The target is a DUF3866 family protein from Promicromonosporaceae, possibly a single domain of it: MITWRTATVVSHAKAWTGAQELNVKLHTPLPGRPDDPHATVRALAYTQLVGTPHPGDHVLLNVSALARGLGTGGYALVVGLGQDSVAGP

The starting binder is an antibody Fv, with each chain numbered sequentially: VH: QVQLVQSGAEVRKPGASVKVSCKASGDTFSEGAISWVRQAPGQGLEWMGGIFPLPNKPNYAQAFQGRVTITANESTSTAYMELSSLRSEDTAIYYCARGLEMSYLIIYWGAGTLVTVSS VL: DIQMTQSPSTLSASIGDRVTITCRASEGDDDDFAWYQQKPGKAPKLLIYKASTLQSGAPSRFSGSGSGTDFTLTISSLQPDDFATYYCQQHDAIHATFGGGTKLEIK

The predicted pose of the binder on its target:
């Protein structure tokens, strides 16, 4: 089962050809973590698939791997831009 | 429990290609990466590349760009590595390796597949 | 691609010694860094991830430190089971790079 979340982009981090790391603020906590409702997590955007989200944009994330809470330093995957990100902050 | 089962040993002549398979079980295939790491006799570990099955995106080490192709089939939970234009220095054990998040941290290792390249 | 310098390449030590192994990455700004142990004839196994977090089942005498480009693995009191080859690895969502390895031998 895929776990989805929406988030707001806080900042850009590392960049590679074709990929952008983002810091994003989740709108809803990861499953099992209600005590951190505004967690900032790392997300990866493959820019040929989803473009480059900018700070303030809303993004749709696949958080399925991250939600398992293994703590091994993974990323959420950006799968799209939200309606609010098209309209801007 | 996560398990990685690799295809058997291969012998090839210089100039040929080889394709090694890695079947993963015990976790959700799309949620972690598969890496391919080789080790020549008496030598260190060399990351060749990897793939995130979702969104089916391979990444390659620069040294192997153009010679290696990494693919994944989610319906069979199997990843593949194909190395072309083989040379004797490609003789090595080829490991598949798996992480459980979207990164190339390796948590589980396959047993390895010996590929021997000789005339 | 990132260049990784691991030192020393070979280390001779006695049971009970404190040993350190270092890795320097050519670039990096985080703690996405791991250490692996490999014994002859076996696949490597994860010891430490996120620079300093001990993997479940690894002995507490292993510790890791560092961030960015400089990382250290420490064995506080060497045991017979610790004679092996150790590899560092920097990783992210795009690439990974191993160090050249440190063979830890009994003196």
């Amino acid at each position: 089962m895929i776990t989805w979340r929406t988030a707001t982009v806080v900042s850009h981090a590392k960049a590679w050809t074709g990929a952008q790391e983002l810091n994003v603020k989740l709108h809803t906590p990861l499953p099992g973590r209600p005590d951190d409702p505004h967690a900032t997590v790392r997300a990866l955007a493959y820019t040929q698939l989803v473009g480059t989200p900018h700070p303030g944009d809303h993004v749709l994330l696949n958080v399925s791997a991250l939600a398992r809470g293994l703590g091994t330093g993974g990323y959420a995957l950006v799968v799209g831009l939200g309606q609010d990100s098209v309209a801007g902050p | 429990q996560v398990q990685l089962v690799q295809s058997g040993a291969e012998v090839r002549k210089p100039g040929a290609s080889v394709k090694v398979s890695c079947k993963a079980s015990g976790d959700t295939f799309s949620e972690g990466a598969i890496s391919w790491v080789r080790q020549a006799p008496g030598q260190g570990l060399e990351w060749m590349g990897g793939i995130f099955p979702l969104p089916n995106k391979p990444n390659y080490a620069q040294a192997f760009q153009g010679r290696v192709t990494i693919t994944a089939n989610e319906s069979t939970s199997t990843a593949y590595m194909e190395l072309s234009s083989l040379r004797s220095e490609d003789t090595a054990i080829y490991y598949c390796a798996r992480g459980l998040e979207m990164s190339y941290l390796i948590i589980y290792w396959g047993a390895g597949t010996l590929v021997t390249v000789s005339s | 691609d990132i260049q990784m310098t691991q030192s020393p390449s070979t280390l001779s030590a006695s049971i009970g010694d404190r040993v350190t192994i270092t890795c320097r990455a050519s670039e990096g700004d985080d703690d996405d860094f791991a250490w692996y142990q490999q014994k002859p004839g076996k696949a490597p196994k994860l010891l430490i991830y996120k620079a300093s977090t001990l993997q479940s089942g690894a002995p507490s005498r292993f510790s890791g430190s560092g961030s960015g480009t400089d990382f250290t693995l420490t064995i506080s009191s060497l045991q017979p089971d610790d004679f092996a080859t150790y590899y560092c690895q920097q990783h992210d969502a795009i690439h990974a790079t191993f160090g050249g390895g440190t063979k830890l031998e009994i003196k």

The site centres on a glycine-rich target loop, L70 to Y75. Nearby lie the hydrophobic side chains W16, L44, Y46, L49 and L77, and the positively charged K14, R42 and R68. The binder's CDR-H3 runs along the loop, CDR-H2 meets Y46, L49 and L77, and CDR-H1 reaches R68, while the light chain spans K14, W16, R42 and part of the loop. All structures and binding effects here are computed predictions, not measurements. Each trial is compared with the parent, the best design up to that point.

The first trial, heavy-chain M102L in CDR-H3, is predicted to strengthen binding. Methionine lies against target Y75 and L77, and its backbone hydrogen bonds to that of Y75. Leucine preserves all of this and also reaches L44. Its branched, less flexible side chain probably fits this hydrophobic patch more snugly. The mutant becomes the parent.

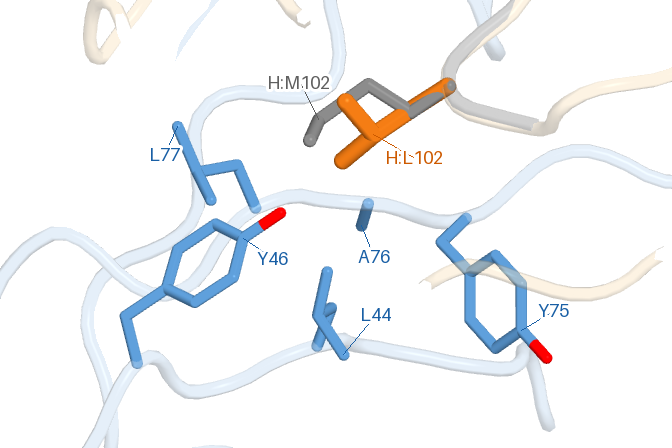
Heavy-chain M102L near target L44, Y75 and L77, with the old side chain gray, the new one orange and target residues blue. Each close-up shows one of several predicted models, with close polar atoms joined by dashes; the text follows the consensus of the predictions, so the two can differ.

Heavy-chain L105F, further along CDR-H3, is expected to reduce affinity. Either side chain touches only target T72, so the ring finds no new partner. Heavy-chain E31 adds contact with R68, but the light chain loses a salt bridge to R42 and contacts with G73 and A19. The extra bulk may disturb how the two chains sit on the target, and leucine stays.

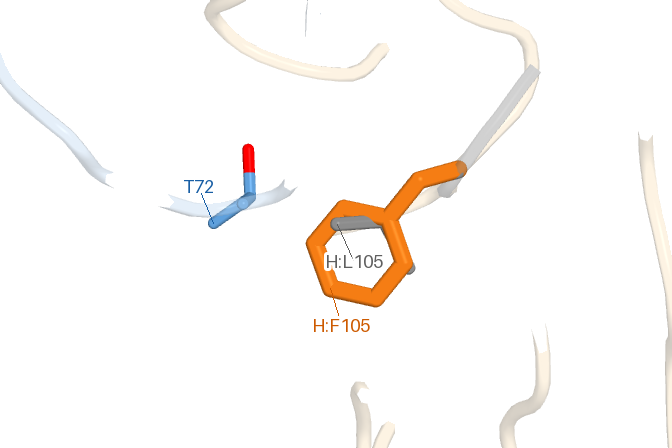
Heavy-chain L105F beside target T72.

Light-chain D32F, in CDR-L1, is predicted to improve binding. The aspartate forms a salt bridge with target R42, whereas phenylalanine rests against R42, G74 and Y75. An aromatic face suits arginine's flat, charged end and the exposed backbone of glycine, and this broader contact apparently outweighs the lost ion pair. Nearby, light-chain E27 replaces D30 as a partner for K14. F32 is carried forward.

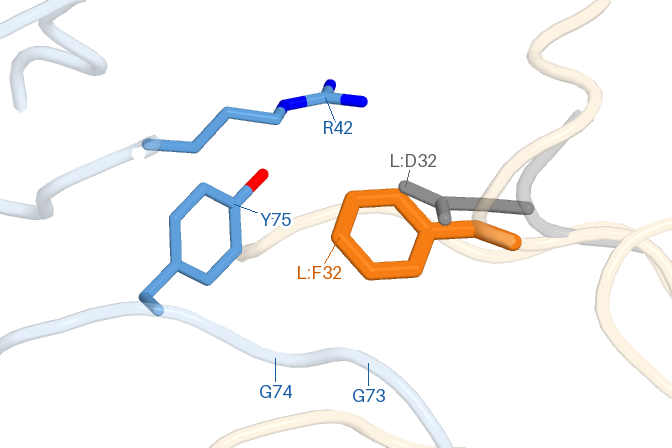
Light-chain D32F with target R42, G74 and Y75.

With heavy-chain K57I, in CDR-H2, expected affinity is essentially unchanged. Lysine and isoleucine both lean on target Y46, which suggests that the hydrocarbon part of the side chain matters here more than its charge. Light-chain D92 gains a hydrogen bond to W16 without evident benefit, and the parent is retained.

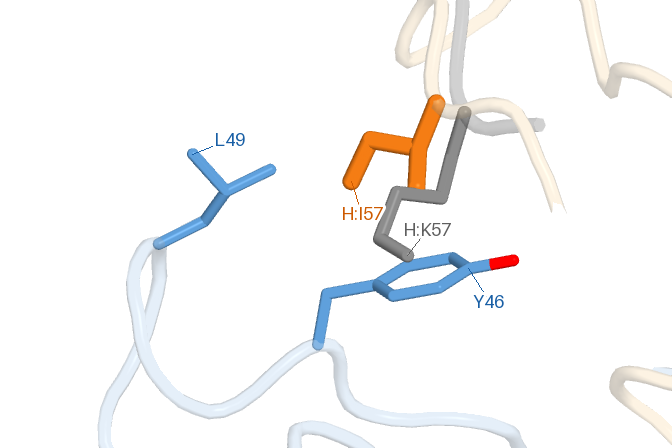
Heavy-chain K57I near target Y46 and L49.

Heavy-chain F52N, also in CDR-H2, is predicted to weaken binding sharply. Phenylalanine only grazes target L44 and Y46, while asparagine hydrogen bonds to Y46. However, heavy-chain L102 loses its backbone hydrogen bond to Y75 and its contacts with Y75 and L77. The ring may help support the neighbouring binding loops, a role that one new hydrogen bond cannot replace. F52 remains.

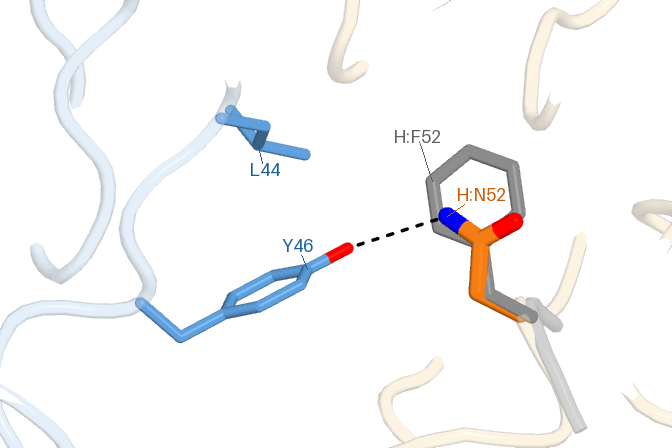
Heavy-chain F52N with target L44 and Y46.

A large drop in affinity is expected from light-chain K50Y, in CDR-L2. The lysine hydrogen bonds to the backbone of target G71 and lies against T72. With tyrosine, the complex cannot be modelled reliably, so there are no new contacts to interpret. Loss of the slender, amine-tipped side chain is a plausible cause, and the mutation is dropped.

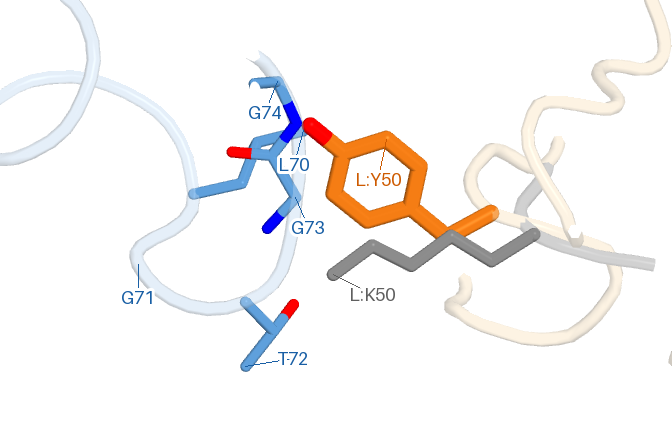
Light-chain K50Y beside target G71, T72 and G73.

Heavy-chain E101Q, in CDR-H3, greatly weakens predicted binding. The glutamate touches target A65, L70, T72 and G73, and makes hydrogen bonds to T72 and the backbone of T72 and G73. Glutamine keeps only the A65 contact, and heavy-chain L100 lets go of L70. The two side chains are similar in size, so the loop probably needs a charged carboxylate, whose oxygens can both accept hydrogen bonds. E101 is kept.

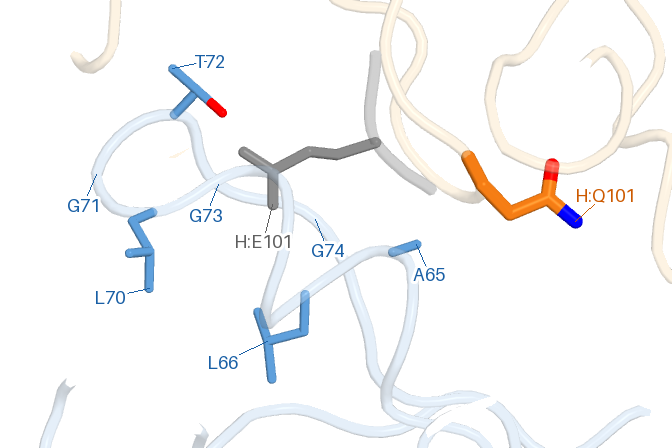
Heavy-chain E101Q with target A65, L70, T72 and G73.

Light-chain K50T is expected to reduce affinity severely. Threonine merely brushes target G71, giving up lysine's backbone hydrogen bond and its contact with T72. Other contacts shift, including the loss of the bridge from light-chain E27 to K14. Since neither tyrosine nor threonine substitutes, this position seems to need a long, flexible hydrogen-bond donor, and lysine stays.

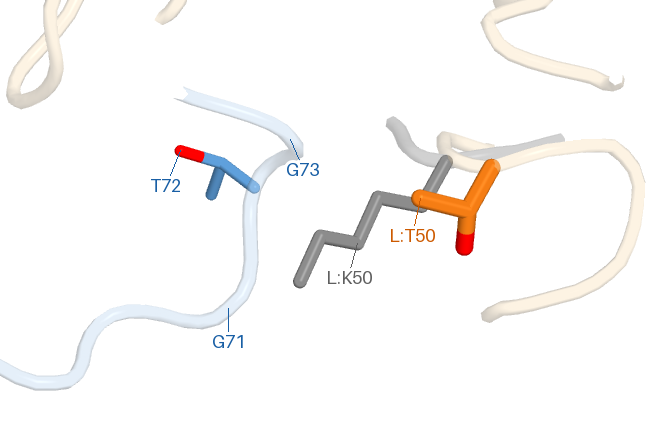
Light-chain K50T near target G71 and T72.

For heavy-chain F52E, the prediction is much weaker binding. Of phenylalanine's faint contacts with target L44 and Y46, glutamate retains only the one with Y46. New hydrogen bonds from heavy-chain N59 to Y46 and from E101 to G71 do not compensate. The contacts alone do not explain so large a loss, though a polar group may be poorly accommodated in the ring's place. The parent stands.

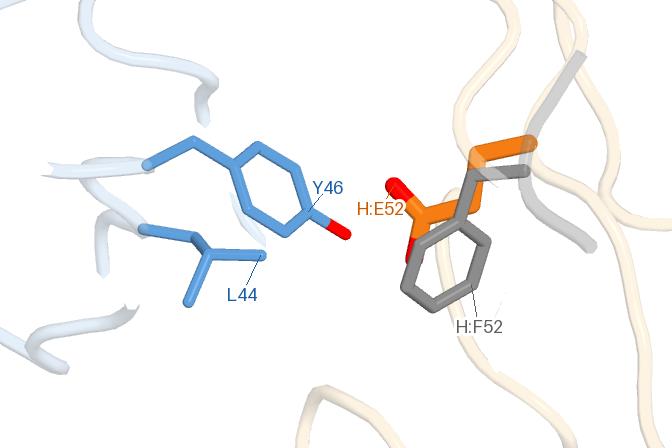
Heavy-chain F52E with target L44 and Y46.

The combination of heavy-chain E31D/K57I and light-chain I94M is expected to enhance affinity. In CDR-H1, the shorter acid keeps the salt bridge to target R68 and touches A65 instead of S64. I57 still meets Y46, and methionine in CDR-L3 meets W16 as isoleucine does. These similar contacts offer no clear explanation. K57I alone makes no appreciable predicted difference, but no single mutation can be credited with the gain. All three enter the parent.

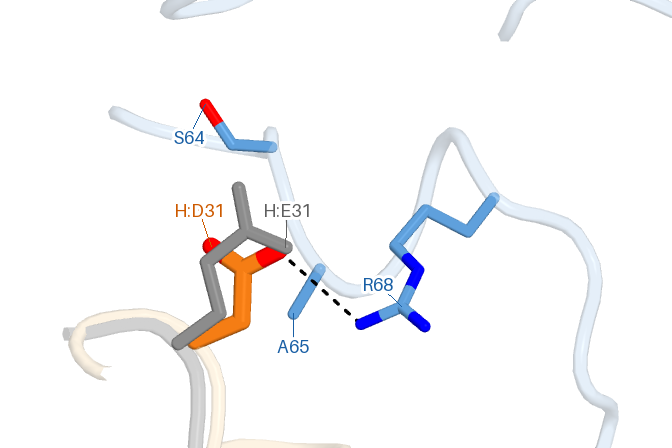
Heavy-chain E31D near target S64, A65 and R68.

Light-chain D29S, in CDR-L1, is predicted to weaken binding substantially. In the current parent, this aspartate forms a salt bridge with target R42. Serine makes no lasting contact, and light-chain F32 slips away from G74. Unlike phenylalanine at position 32, serine appears to offer nothing in exchange for the charge, so D29 is retained.

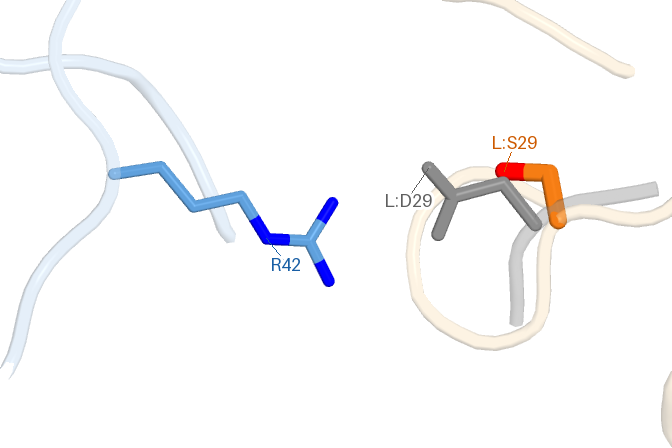
Light-chain D29S beside target R42.

Heavy-chain D31L together with light-chain D31R/Y49S lowers expected affinity. The heavy-chain leucine touches target S64 and R68 but cannot form the salt bridge to R68. The light-chain arginine loses the bridge to R42 and brings a like charge into its vicinity. At framework position 49, serine gives up tyrosine's contact with T72. Any of these could contribute, and none is adopted.

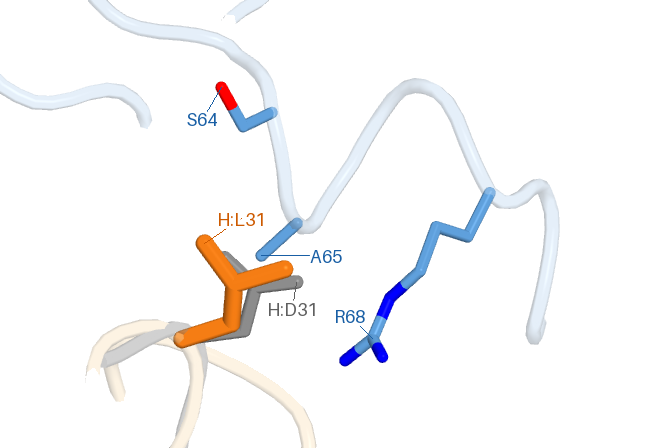
Heavy-chain D31L with target S64, A65 and R68.

Stronger binding is predicted for heavy-chain P53L, in CDR-H2. Neither residue makes sustained contact with the target. Heavy-chain L102 regains contact with L44, while D31 loses A65 and E101 loses both L70 and a hydrogen bond to the T72 backbone. These mixed changes do not explain the gain, although removing proline's backbone constraint may let CDR-H2 settle differently. This design becomes the parent.

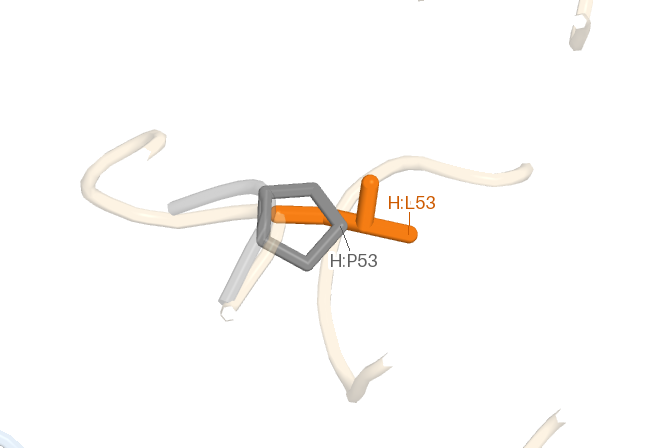
Heavy-chain P53L, with no target residue close enough to be drawn.

Heavy-chain F52R is expected to reduce affinity. Arginine engages the target more directly than phenylalanine, touching L44 and hydrogen bonding to Y46. Yet CDR-H3 rearranges: despite new contacts for E101, L100 loses its hydrogen bond to R68, E101 its close fit against T72, and L102 its contact with L44. All three polar replacements are thus unfavorable, consistent with a supporting role for the ring, which stays.

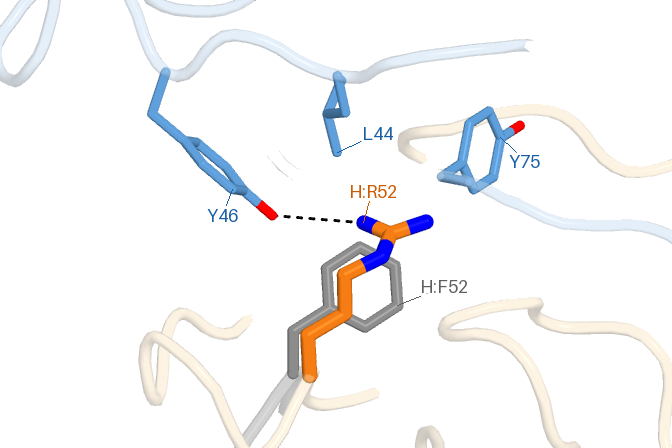
Heavy-chain F52R near target L44, Y46 and Y75.

Light-chain D92I, in CDR-L3, is predicted to weaken binding markedly. Aspartate pairs with target K14 and lies against W16. Isoleucine only skims W16, E21, R42 and Y75, and both heavy-chain L102 and light-chain A93 lose L44. Despite some gains elsewhere, a hydrophobic side chain seems ill suited to this partly charged spot. D92 is kept.

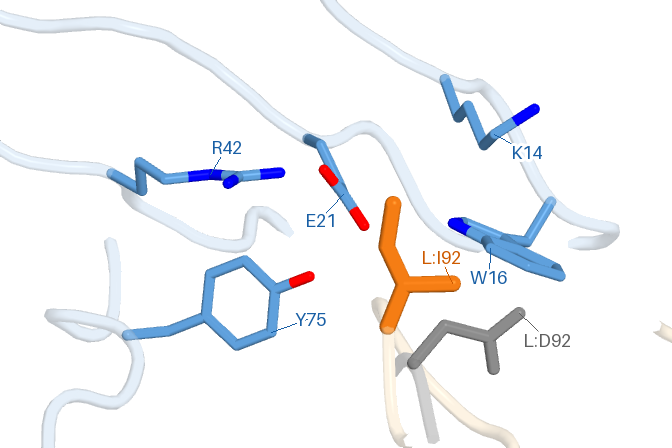
Light-chain D92I with target K14, W16, E21, R42 and Y75.

Heavy-chain L54A, in CDR-H2, leaves predicted binding about the same. Leucine rests on target L77, while alanine makes only glancing contact with L77 and N62. Heavy-chain D27 gains a salt bridge to R68 and F52 moves against L44, as L100 and L102 lose interactions with those same residues. The changes may cancel, or L54 may contribute little. The parent is unchanged.

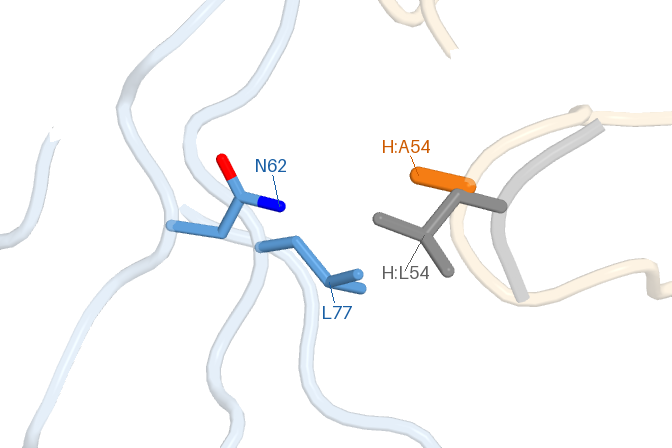
Heavy-chain L54A near target N62 and L77.

Light-chain A93M, in CDR-L3, is expected to reduce affinity greatly. Alanine already touches target W16, L44 and Y75. Methionine keeps these, adds E21 and forms a backbone hydrogen bond to Y75, while heavy-chain L54 loses L77. The added contacts do not account for the result, but a long side chain may crowd a space that a methyl group fills adequately. Alanine remains.

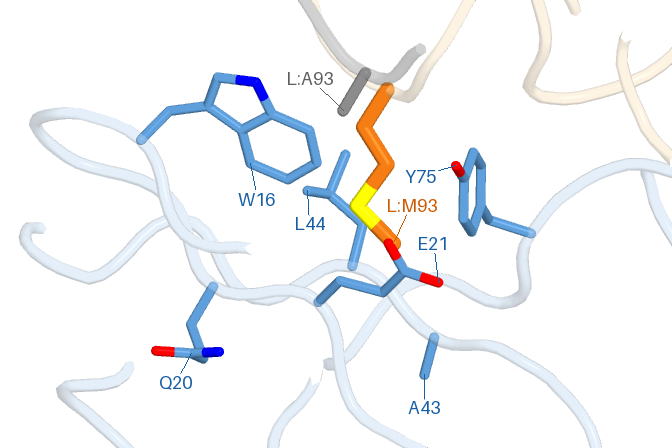
Light-chain A93M among target W16, E21, L44 and Y75.

The best design carries heavy-chain E31D/P53L/K57I/M102L and light-chain D32F/I94M. Its interface is modelled with confidence, and it is predicted to bind far more strongly than the starting antibody: VH: QVQLVQSGAEVRKPGASVKVSCKASGDTFSDGAISWVRQAPGQGLEWMGGIFLLPNIPNYAQAFQGRVTITANESTSTAYMELSSLRSEDTAIYYCARGLELSYLIIYWGAGTLVTVSS VL: DIQMTQSPSTLSASIGDRVTITCRASEGDDDFFAWYQQKPGKAPKLLIYKASTLQSGAPSRFSGSGSGTDFTLTISSLQPDDFATYYCQQHDAMHATFGGGTKLEIK

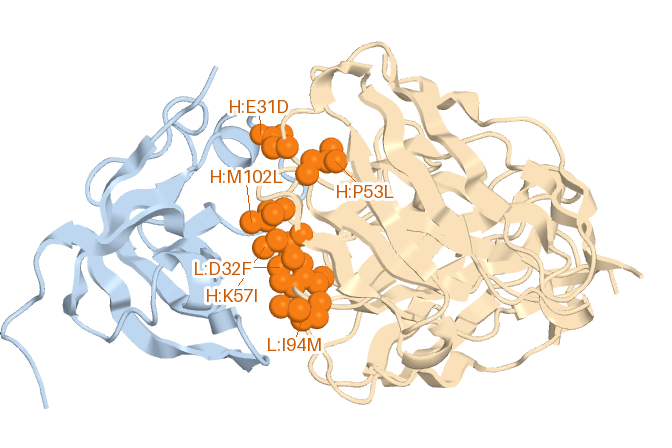
The final complex, with the target pale blue, the binder pale orange and side chains that differ from the start as orange spheres.

Against this target, the predictions favor precise polar partners for the glycine-rich loop: glutamate at heavy-chain 101 for T72 and G73, and lysine at light-chain 50 for the G71 backbone. They favor leucine at heavy-chain 102 against L44, Y75 and L77, and phenylalanine at light-chain 32 against R42, G74 and Y75. Aspartates at light-chain 29 and 92 suit R42 and K14. Acids at heavy-chain 31 and light-chain 31 also pair with R68 and R42, though their value is not tested in isolation.

Away from these direct contacts, the predictions favor phenylalanine at heavy-chain 52 and leucine over proline at 53, while heavy-chain 54 and 57 tolerate the changes tried. They argue against neutralizing heavy-chain E101 or light-chain D29 and D92, replacing light-chain K50, placing polar residues at heavy-chain 52, or enlarging light-chain A93 and heavy-chain L105. A new contact appears worthwhile only when the surrounding interface can accommodate it.